The target is a YCII-related domain-containing protein from unclassified Gemmatimonadota, possibly one domain of it: MLYVVLNHYTQPLAAVDAVRAKHLEYLERYAREGVFYAWARRDPPIGGVIVALVPDRATLEAILAQDPYIRAGVARAELVEFHAANVRGALRT

The starting binder is a nanobody (VHH): QLQLVESGGGLVQAGGSMRLSCAASRNLRLFVVGWHRQAPGKQRELVAKILTRNTYYADSVKGRFTISRDNTKNTVYLQMNSLKVEDTAVYYCAAFDLPSGERYWGQGTQVTVSS

The predicted pose of the binder on its target:
Amino acid sequence: MLYVVLNHYTQPLAAVDAVRAKHLEYLERYAREGVFYAWARRDPPIGGVIVALVPDRATLEAILAQDPYIRAGVARAELVEFHAANVRGALRT
Amino acid sequence: QLQLVESGGGLVQAGGSMRLSCAASRNLRLFVVGWHRQAPGKQRELVAKILTRNTYYADSVKGRFTISRDNTKNTVYLQMNSLKVEDTAVYYCAAFDLPSGERYWGQGTQVTVSS
């Protein structure tokens, strides 16, 4: 199943940025395993976006519980499930 | 805790085929599972992995090797066809636990391809 994860920052950007290096390491770890495919900070910087491929919602919730942002209490996650009905090659922006 | 036991390795002639098996101590549904190999004097490299229905193959084995799994037997397979001398290595089963982010390794099985 494919998900878009919308992270919403719950603390000032300075507090979020204090955790950012650990957050990026976490993202890379799961990206290497084919779980996270894309991520970015939102514009305006009120949160972030992650594109994920997981077996089910409960598994994604467990994965997100390991996110340094979530553990530090500087963000909360909103999960949007979708079907990969129309996916094209690499997205270029 | 997860235990992984590889089997099926051995000696095979170049151009031959071999199937490796990896038996897991429990269900692999929430794992990214795969095979790595390490030739003498080389770094360990990813050969193939599977998550849900998505597979990945290293370029050096694409079209010759096939990863599959049987969830009812908690087993992962690597079918190796058209074997080459450069495929000679110790092959390791690996599993990455999605919820915890922990990785588990088997002990490895030797594959030797003779010319």
């Amino acid at each position: 199943m494919l998900y878009v994860v919308l992270n919403h920052y719950t603390q000032p950007l300075a507090a979020v940025d204090a955790v950012r290096a650990k957050h990026l390491e976490y993202l890379e770890r799961y990206a290497r395993e084919g779980v996270f495919y894309a991520w970015a900070r939102r514009d305006p910087p009120i949160g972030g976006v992650i594109v994920a491929l997981v077996p089910d919602r409960a598994t994604l919730e467990a994965i997100l519980a390991q996110d340094p942002y979530i553990r530090a209490g500087v963000a909360r996650a909103e999960l949007v499930e979708f079907h990969a009905a129309n996916v094209r090659g690499a997205l270029r922006t | 805790q997860l235990q992984l036991v590889e089997s099926g390795g051995g000696l095979v002639q170049a151009g031959g085929s071999m199937r490796l098996s990896c038996a897991a101590s429990r269900n692999l549904r929430l794992f990214v599972v795969g095979w790595h190999r390490q030739a003498p004097g080389k770094q360990r490299e990813l050969v193939a992995k599977i998550l849900t229905r998505n597979t990945y193959y290293a370029d050096s084995v694409k079209g010759r090797f096939t990863i599959s799994r049987d969830n009812t037997k908690n087993t992962v397979y690597l079918q190796m066809n058209s074997l080459k001398v450069e495929d000679t290595a110790v092959y390791y089963c690996a599993a990455f636990d999605l919820p915890s982010g922990e990785r588990y390794w088997g002990q490895g099985t030797q594959v030797t391809v003779s010319s």

The site combines the target's helix residues Arg29, Tyr30, Arg32, Glu33, Thr59, Ala62, Ile63 and Gln66, strand residues Tyr37, Leu53 and Val54, and loop residues Gly34, Val35, Pro55 and Asp56. The nanobody meets it with its three binding loops, CDR1, CDR2 and CDR3. Numbering runs sequentially along each chain and follows no antibody scheme. All structures and outcomes here are computed, not measured.

What happens with Val32→Thr in the binder's CDR1, where valine only grazes the target's Glu33?

Prediction: The modelled interaction gets stronger than in the starting design, and this variant becomes the running best. Threonine rests against the target's Glu33 and hydrogen-bonds to its backbone. It is about the size of valine, so the benefit probably comes from adding a hydroxyl without crowding. The binder's CDR2 also gains contacts with the target's Gly34, Val35 and Tyr37, while its Gly101 loses a hydrogen bond to the target's Tyr30.

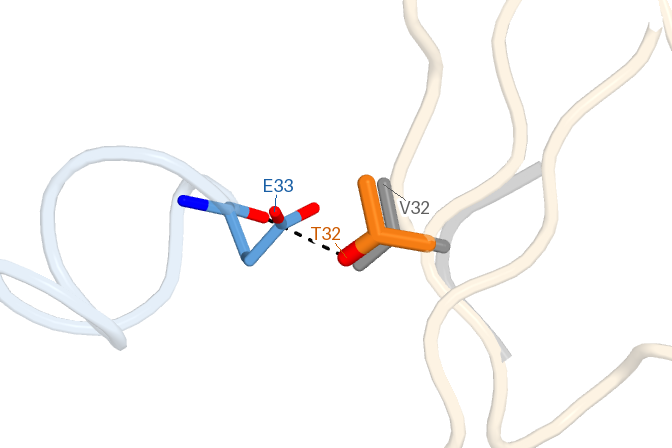
Val32→Thr beside the target's Glu33, with the old side chain gray, the new one orange and the target blue. The close-ups each come from a single predicted structure, whose polar contacts are dashed; the discussion ignores those that don't recur across predictions.

How does Leu51→Asp fare in CDR2, where leucine lies against the target's Gly34, Val35 and Pro55?

Prediction: The swap is predicted to be tolerated, with no clear change, and the running best keeps leucine. Aspartate sits against the target's Glu33 and Gly34, and the binder's Thr52 hydrogen-bonds to their backbones while leaving the target's Pro55. New polar contacts may roughly repay the lost nonpolar ones.

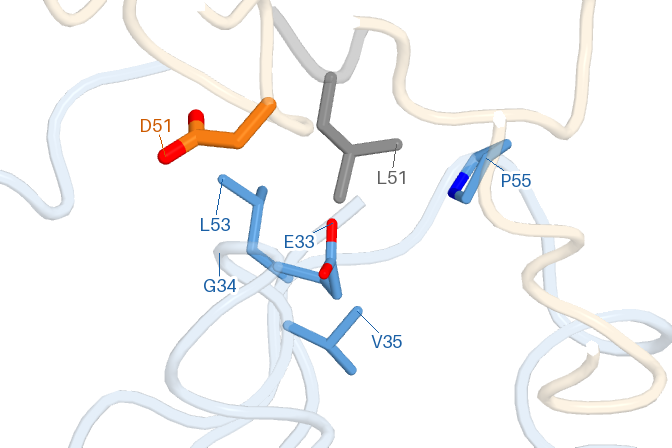
Leu51→Asp with the target's Glu33, Gly34, Val35 and Pro55.

What about Ser100→His in CDR3, where serine just brushes the target's Tyr30 and Gln66?

Prediction: This swap is predicted to be advantageous and is carried forward. Histidine's own contacts are just as faint, but the binder's Leu98 now leans on the target's Tyr30, and the binder's Gly101 regains its backbone hydrogen bond to that tyrosine. The effect seems indirect, perhaps a better-seated loop.

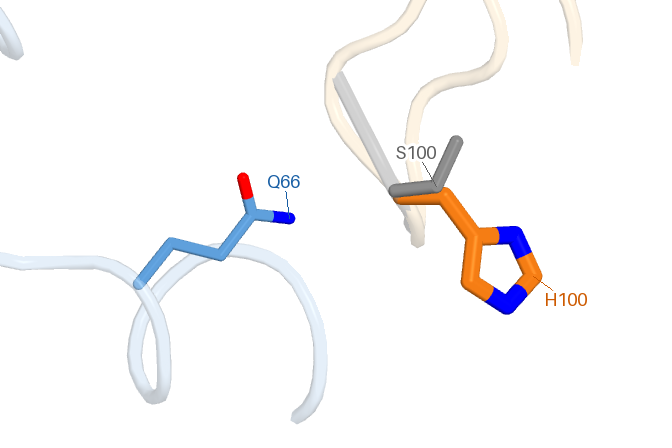
Ser100→His near the target's Gln66.

What if Arg29→Tyr, Leu30→Phe and Leu98→Phe come together? In the binder's CDR1, Arg29 forms a salt bridge with the target's Asp56, and Leu30 touches the target's Pro55. Its CDR3 Leu98 nestles among the target's Tyr30, Val35, Pro55, Thr59 and Ile63.

Prediction: The variant comes out far behind in the prediction and cannot be placed reliably on the target. Losing the salt bridge or forcing rings into spaces that fit leucine could be responsible, but the swaps cannot be judged separately.

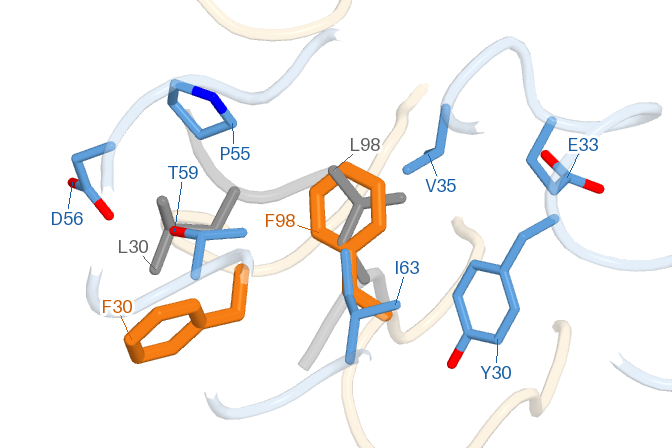
Leu98→Phe and Leu30→Phe with target residues including Tyr30, Val35, Pro55 and Ile63.

What does Asp97→Arg do in CDR3, where aspartate has only glancing contact with the target's Tyr30?

Prediction: It is predicted to weaken binding greatly, and no dependable bound structure emerges. The aspartate's contacts do not explain this. It may support the loop's shape in a way that a long, positive side chain cannot.

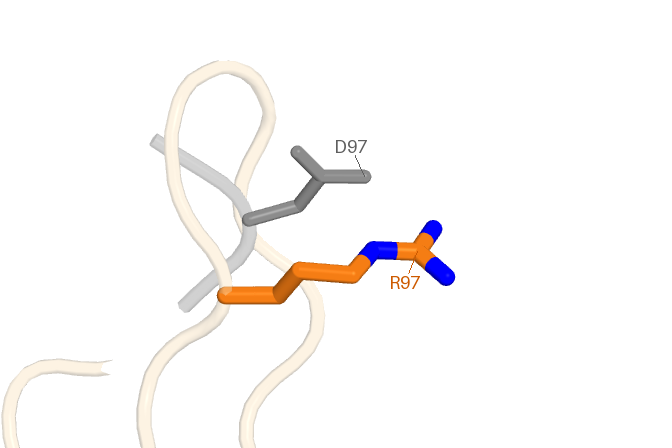
Asp97→Arg, with no target residue close enough to be drawn.

How does Asn54→Asp compare, given that this CDR2 asparagine rests on the target's Leu53?

Prediction: The modelled interaction gets weaker, so asparagine stays. Aspartate keeps the contact and hydrogen-bonds to the target's Tyr37, but the binder's Gly101 loses its bond to the target's Tyr30. Drawing a negative charge out of water here may cost more than the new bond returns.

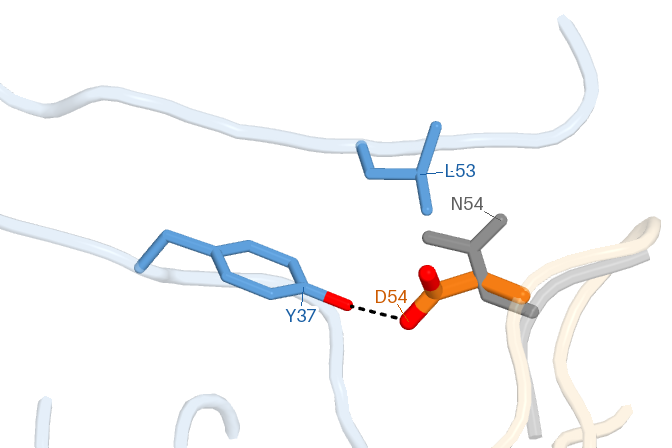
Asn54→Asp beside the target's Tyr37 and Leu53.

What follows from Thr52→Lys in CDR2, where threonine sits against the target's Pro55?

Prediction: The swap is predicted to be very damaging. Lysine leaves that proline and only skims the target's Met1. The binder's Leu51 and Leu98 also lose touch with the target's Val35 and Thr59, respectively. Its length or positive charge probably fits poorly and unsettles the nearby packing.

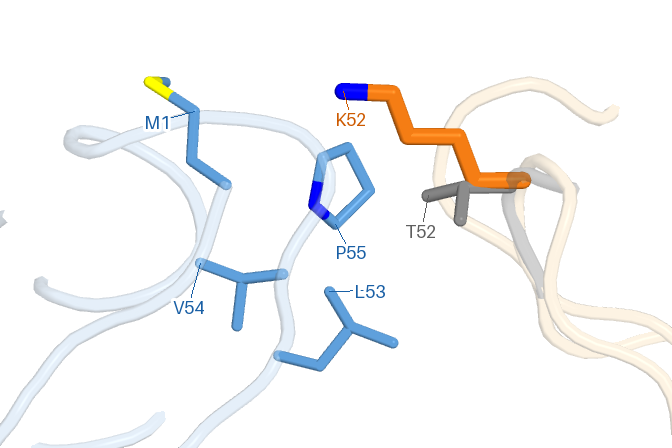
Thr52→Lys with the target's Met1, Leu53, Val54 and Pro55.

And Phe96→Asn in CDR3, where the ring lies against the target's Tyr30 and Glu33?

Prediction: Binding is predicted to weaken sharply. Asparagine hydrogen-bonds to the target's Glu33 but gives up its Tyr30, as does the binder's Gly101, and the binder's Leu98 slips off the target's Pro55 and Thr59. A small polar group apparently cannot replace a broad ring that helps seat the loop.

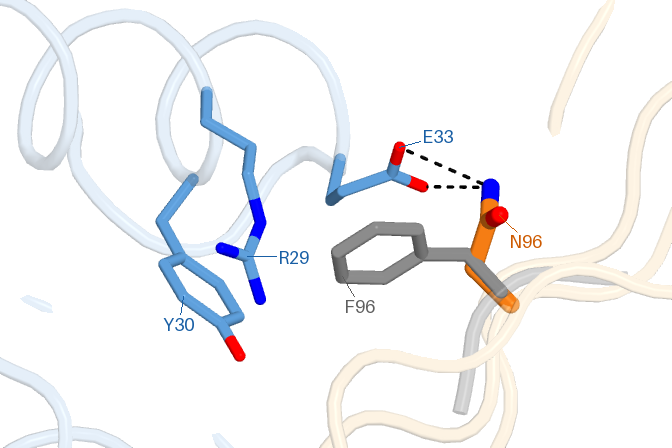
Phe96→Asn with the target's Arg29, Tyr30 and Glu33.

What comes of combining Arg29→Leu, Phe96→Lys and Asp97→Glu? The binder's arginine pairs with the target's Asp56, its phenylalanine covers the target's Tyr30 and Glu33, and its aspartate grazes that same tyrosine.

Prediction: This combination falls far behind the running best in the prediction, with no trustworthy placement. It removes both a salt bridge and an aromatic contact. Losing the ring may be enough, judging by Phe96→Asn, though no swap is isolated here.

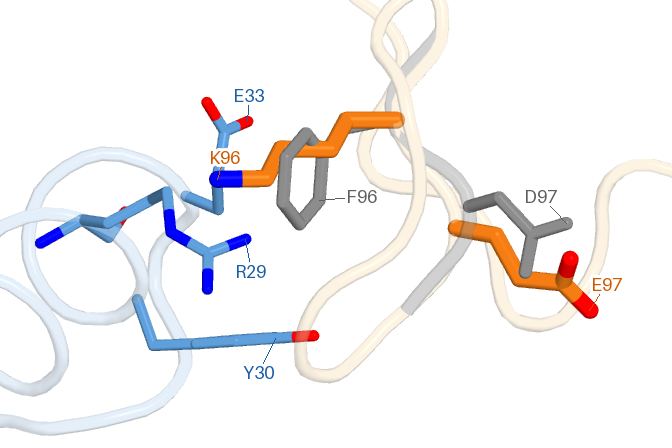
Phe96→Lys and Asp97→Glu, laid onto the earlier design's pose, with the target's Arg29, Tyr30 and Glu33.

How do Leu51→Ile, Leu98→Phe and Pro99→Ala fare together? The binder's Leu51 touches the target's Gly34, Val35 and Pro55, and its Leu98 fills the patch between the target's Tyr30 and Ile63. Its Pro99 meets the target's Thr59 and makes a backbone hydrogen bond to the target's Gln66.

Prediction: The set is predicted to be highly damaging, and its position on the target is uncertain. Leu98→Phe has now appeared in two such variants, which suggests the ring is too bulky, but other swaps accompany it each time.

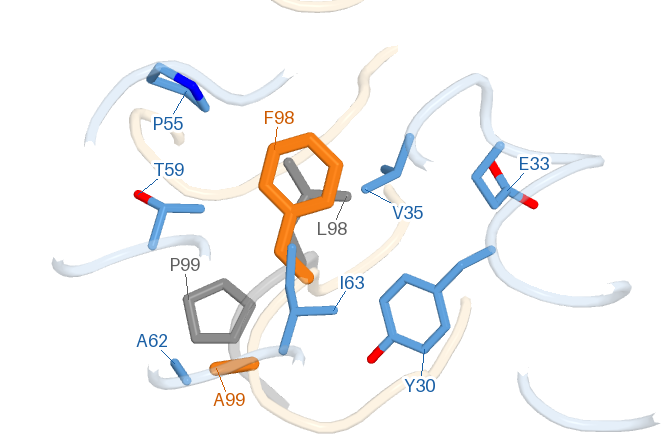
Leu98→Phe and Pro99→Ala with target residues including Tyr30, Thr59, Ala62 and Ile63.

What about Leu30→Ile, Thr52→Glu and Asn54→Arg? The binder's leucine and threonine both touch the target's Pro55, and its asparagine rests on the target's Leu53.

Prediction: The variant comes out ahead in the prediction, and all three swaps enter the running best. Isoleucine and glutamate keep contact with the target's Pro55. Arginine still lies on the target's Leu53 and hydrogen-bonds to the target's Tyr37 and the backbones of its Gly34 and Leu53, though the binder's Leu51 leaves the target's Val35 and Pro55. Arginine's reach and hydrogen-bond donors suit backbone oxygens and offer a plausible explanation, but the credit belongs to the set.

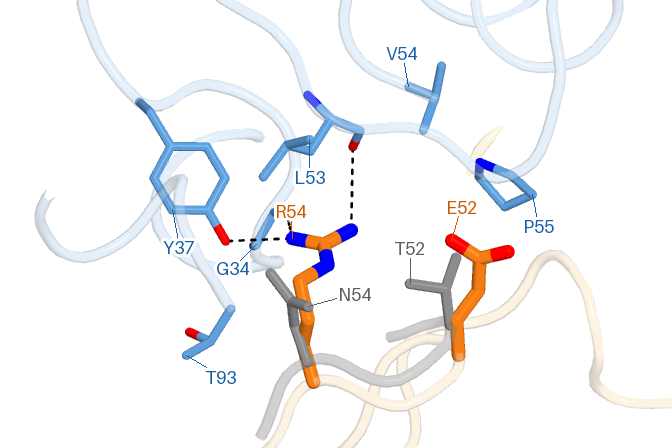
Asn54→Arg and Thr52→Glu with target residues including Gly34, Tyr37, Leu53 and Pro55.

What if Pro99→Lys accompanies two reversions, Glu52→Thr and His100→Ser? The binder's proline touches the target's Thr59, its glutamate meets the target's Pro55, and its histidine brushes the target's Tyr30 and Gln66.

Prediction: These swaps are predicted to weaken binding and are not kept. Lysine reaches the target's Thr59 and Ala62, with a backbone hydrogen bond to its Gln66, and threonine holds the target's Pro55. Despite some gains elsewhere, the binder's Ile30, Arg54 and Leu98 lose contacts with the target's Pro55, Gly34 and Tyr30, respectively. Removing histidine may undo its earlier benefit, although the other swaps could contribute.

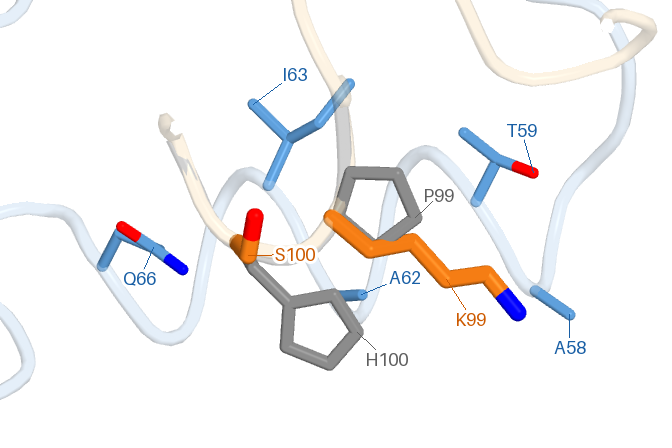
Pro99→Lys and His100→Ser with target residues including Thr59, Ala62 and Gln66.

Where do Ile30→Leu, Thr32→Val and Glu52→Asp lead? The binder's isoleucine and glutamate touch the target's Pro55, and its threonine hydrogen-bonds to the backbone of the target's Glu33.

Prediction: The modelled interaction gets much weaker. Leucine shifts to the target's Thr59, valine loses the hydrogen bond, and the shorter aspartate scarcely reaches the target's Pro55. The binder's Leu98 also leaves the target's Val35. This fits the earlier value of the threonine hydroxyl, but the loss is possibly shared among the swaps.

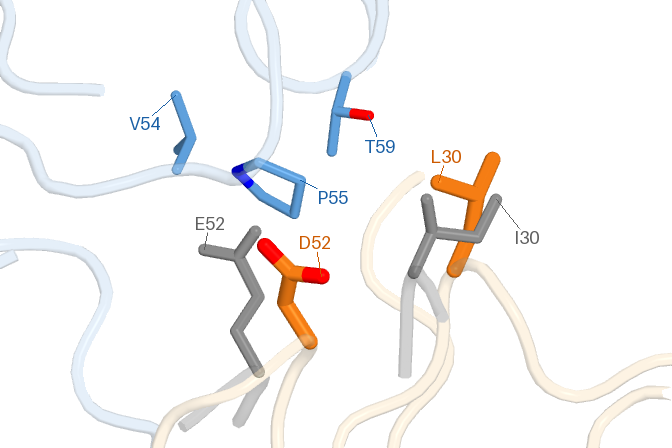
Ile30→Leu and Glu52→Asp with the target's Val54, Pro55 and Thr59.

What does Leu98→Val do on its own? This CDR3 leucine contacts the target's Tyr30, Val35, Pro55, Thr59 and Ile63, and its backbone hydrogen-bonds to the tyrosine.

Prediction: It is predicted to be severely damaging. The backbone bond survives, but only the target's Ile63 remains against the side chain. Valine is hydrophobic too, yet probably too short to span this largely nonpolar patch.

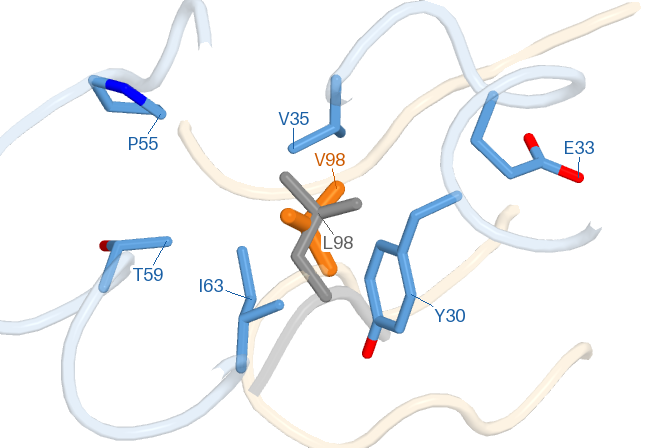
Leu98→Val with target residues including Tyr30, Val35, Pro55, Thr59 and Ile63.

How about Phe96→Gly, where the binder's ring now lies across the target's Arg29, Tyr30 and Glu33?

Prediction: The variant lands far behind in the prediction, without a reliable bound arrangement. Glycine removes the side chain and may loosen CDR3. Together with Phe96→Asn, this points to the ring as an important support.

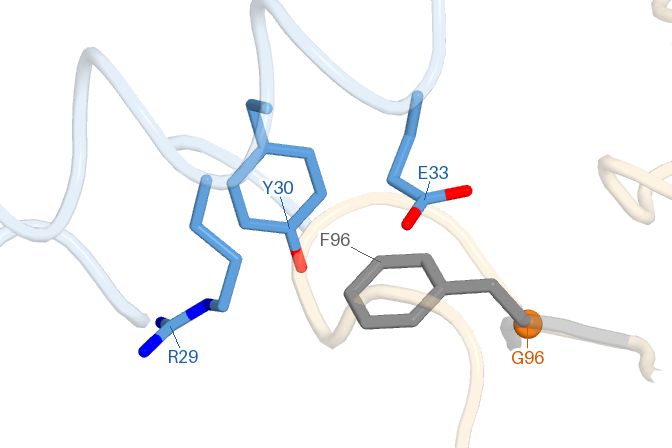
Phe96→Gly, laid onto the earlier design's pose, with the target's Arg29, Tyr30 and Glu33.

What results from Thr32→His, Glu52→Ile and Leu98→Met? The binder's threonine bonds to the backbone of the target's Glu33, its glutamate touches the target's Pro55, and its leucine spans the patch from the target's Tyr30 to Ile63.

Prediction: A large weakening of binding is predicted. Histidine keeps the backbone bond, and isoleucine spreads over the target's Leu53, Val54 and Pro55, but methionine's side chain misses the target's Tyr30 and Thr59. The binder's Arg54 loses its bonds to the target's Gly34 and Tyr37, and its Ile30 leaves the target's Pro55. These losses likely outweigh the added packing, with no single swap clearly responsible.

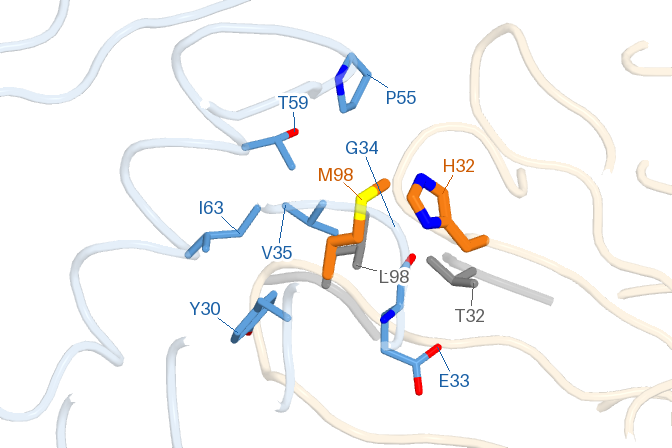
Leu98→Met and Thr32→His with target residues including Tyr30, Glu33, Gly34 and Thr59.

What happens with Pro99→Leu in CDR3, where proline rests against the target's Thr59?

Prediction: The modelled interaction becomes far weaker, so proline stays. Leucine keeps that contact, adds the target's Ala62 and makes a backbone hydrogen bond to its Gln66, so the contacts do not explain the result. Proline's rigid ring may help hold the loop in shape.

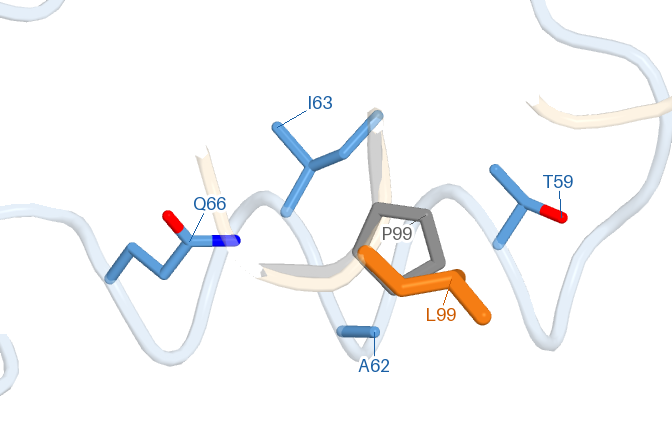
Pro99→Leu with the target's Thr59, Ala62, Ile63 and Gln66.

Which design is best overall? It carries Leu30→Ile, Val32→Thr, Thr52→Glu, Asn54→Arg and Ser100→His. It comes out far ahead of the start in the prediction, and its interface is modelled with confidence.

Its sequence is: QLQLVESGGGLVQAGGSMRLSCAASRNLRIFTVGWHRQAPGKQRELVAKILERRTYYADSVKGRFTISRDNTKNTVYLQMNSLKVEDTAVYYCAAFDLPHGERYWGQGTQVTVSS

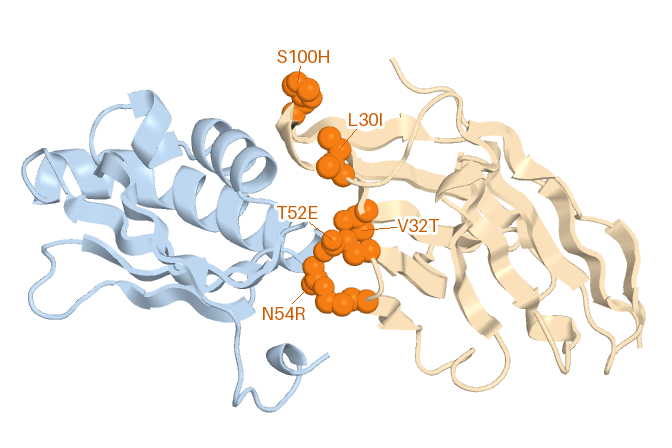
The whole final complex, with the target pale blue, the binder pale orange and the side chains that differ from the start as orange spheres.

What does this target want from a binder?

The predictions favor a hydrophobic core in the binder's CDR3: an aromatic Phe96 against the helix bearing the target's Tyr30, and Leu98 spanning the patch around the target's Val35, Pro55 and Ile63. They also favor the binder's Asp97, Pro99 and His100, perhaps for loop shape, since these touch the target only modestly.

Around that core, they favor a small hydrogen-bonding threonine at binder position 32 and, as a set, Ile30 and Glu52 against the target's Pro55 with a long donor, the binder's Arg54, reaching the target's backbone. The binder's Arg29 and Arg103 keep salt bridges to the target's Asp56 and Glu33, and its Lys49 bonds to the backbone of the target's Arg32, though none is tested alone.

The predictions disfavor shrinking binder positions 96 or 98, and disfavor lysine at 52, aspartate at 54, arginine at 97 and leucine at 99. Phenylalanine and methionine at 98 are suspect, but appear only in combinations. An added hydrogen bond or contact is no guarantee of stronger predicted binding, especially when existing packing is lost.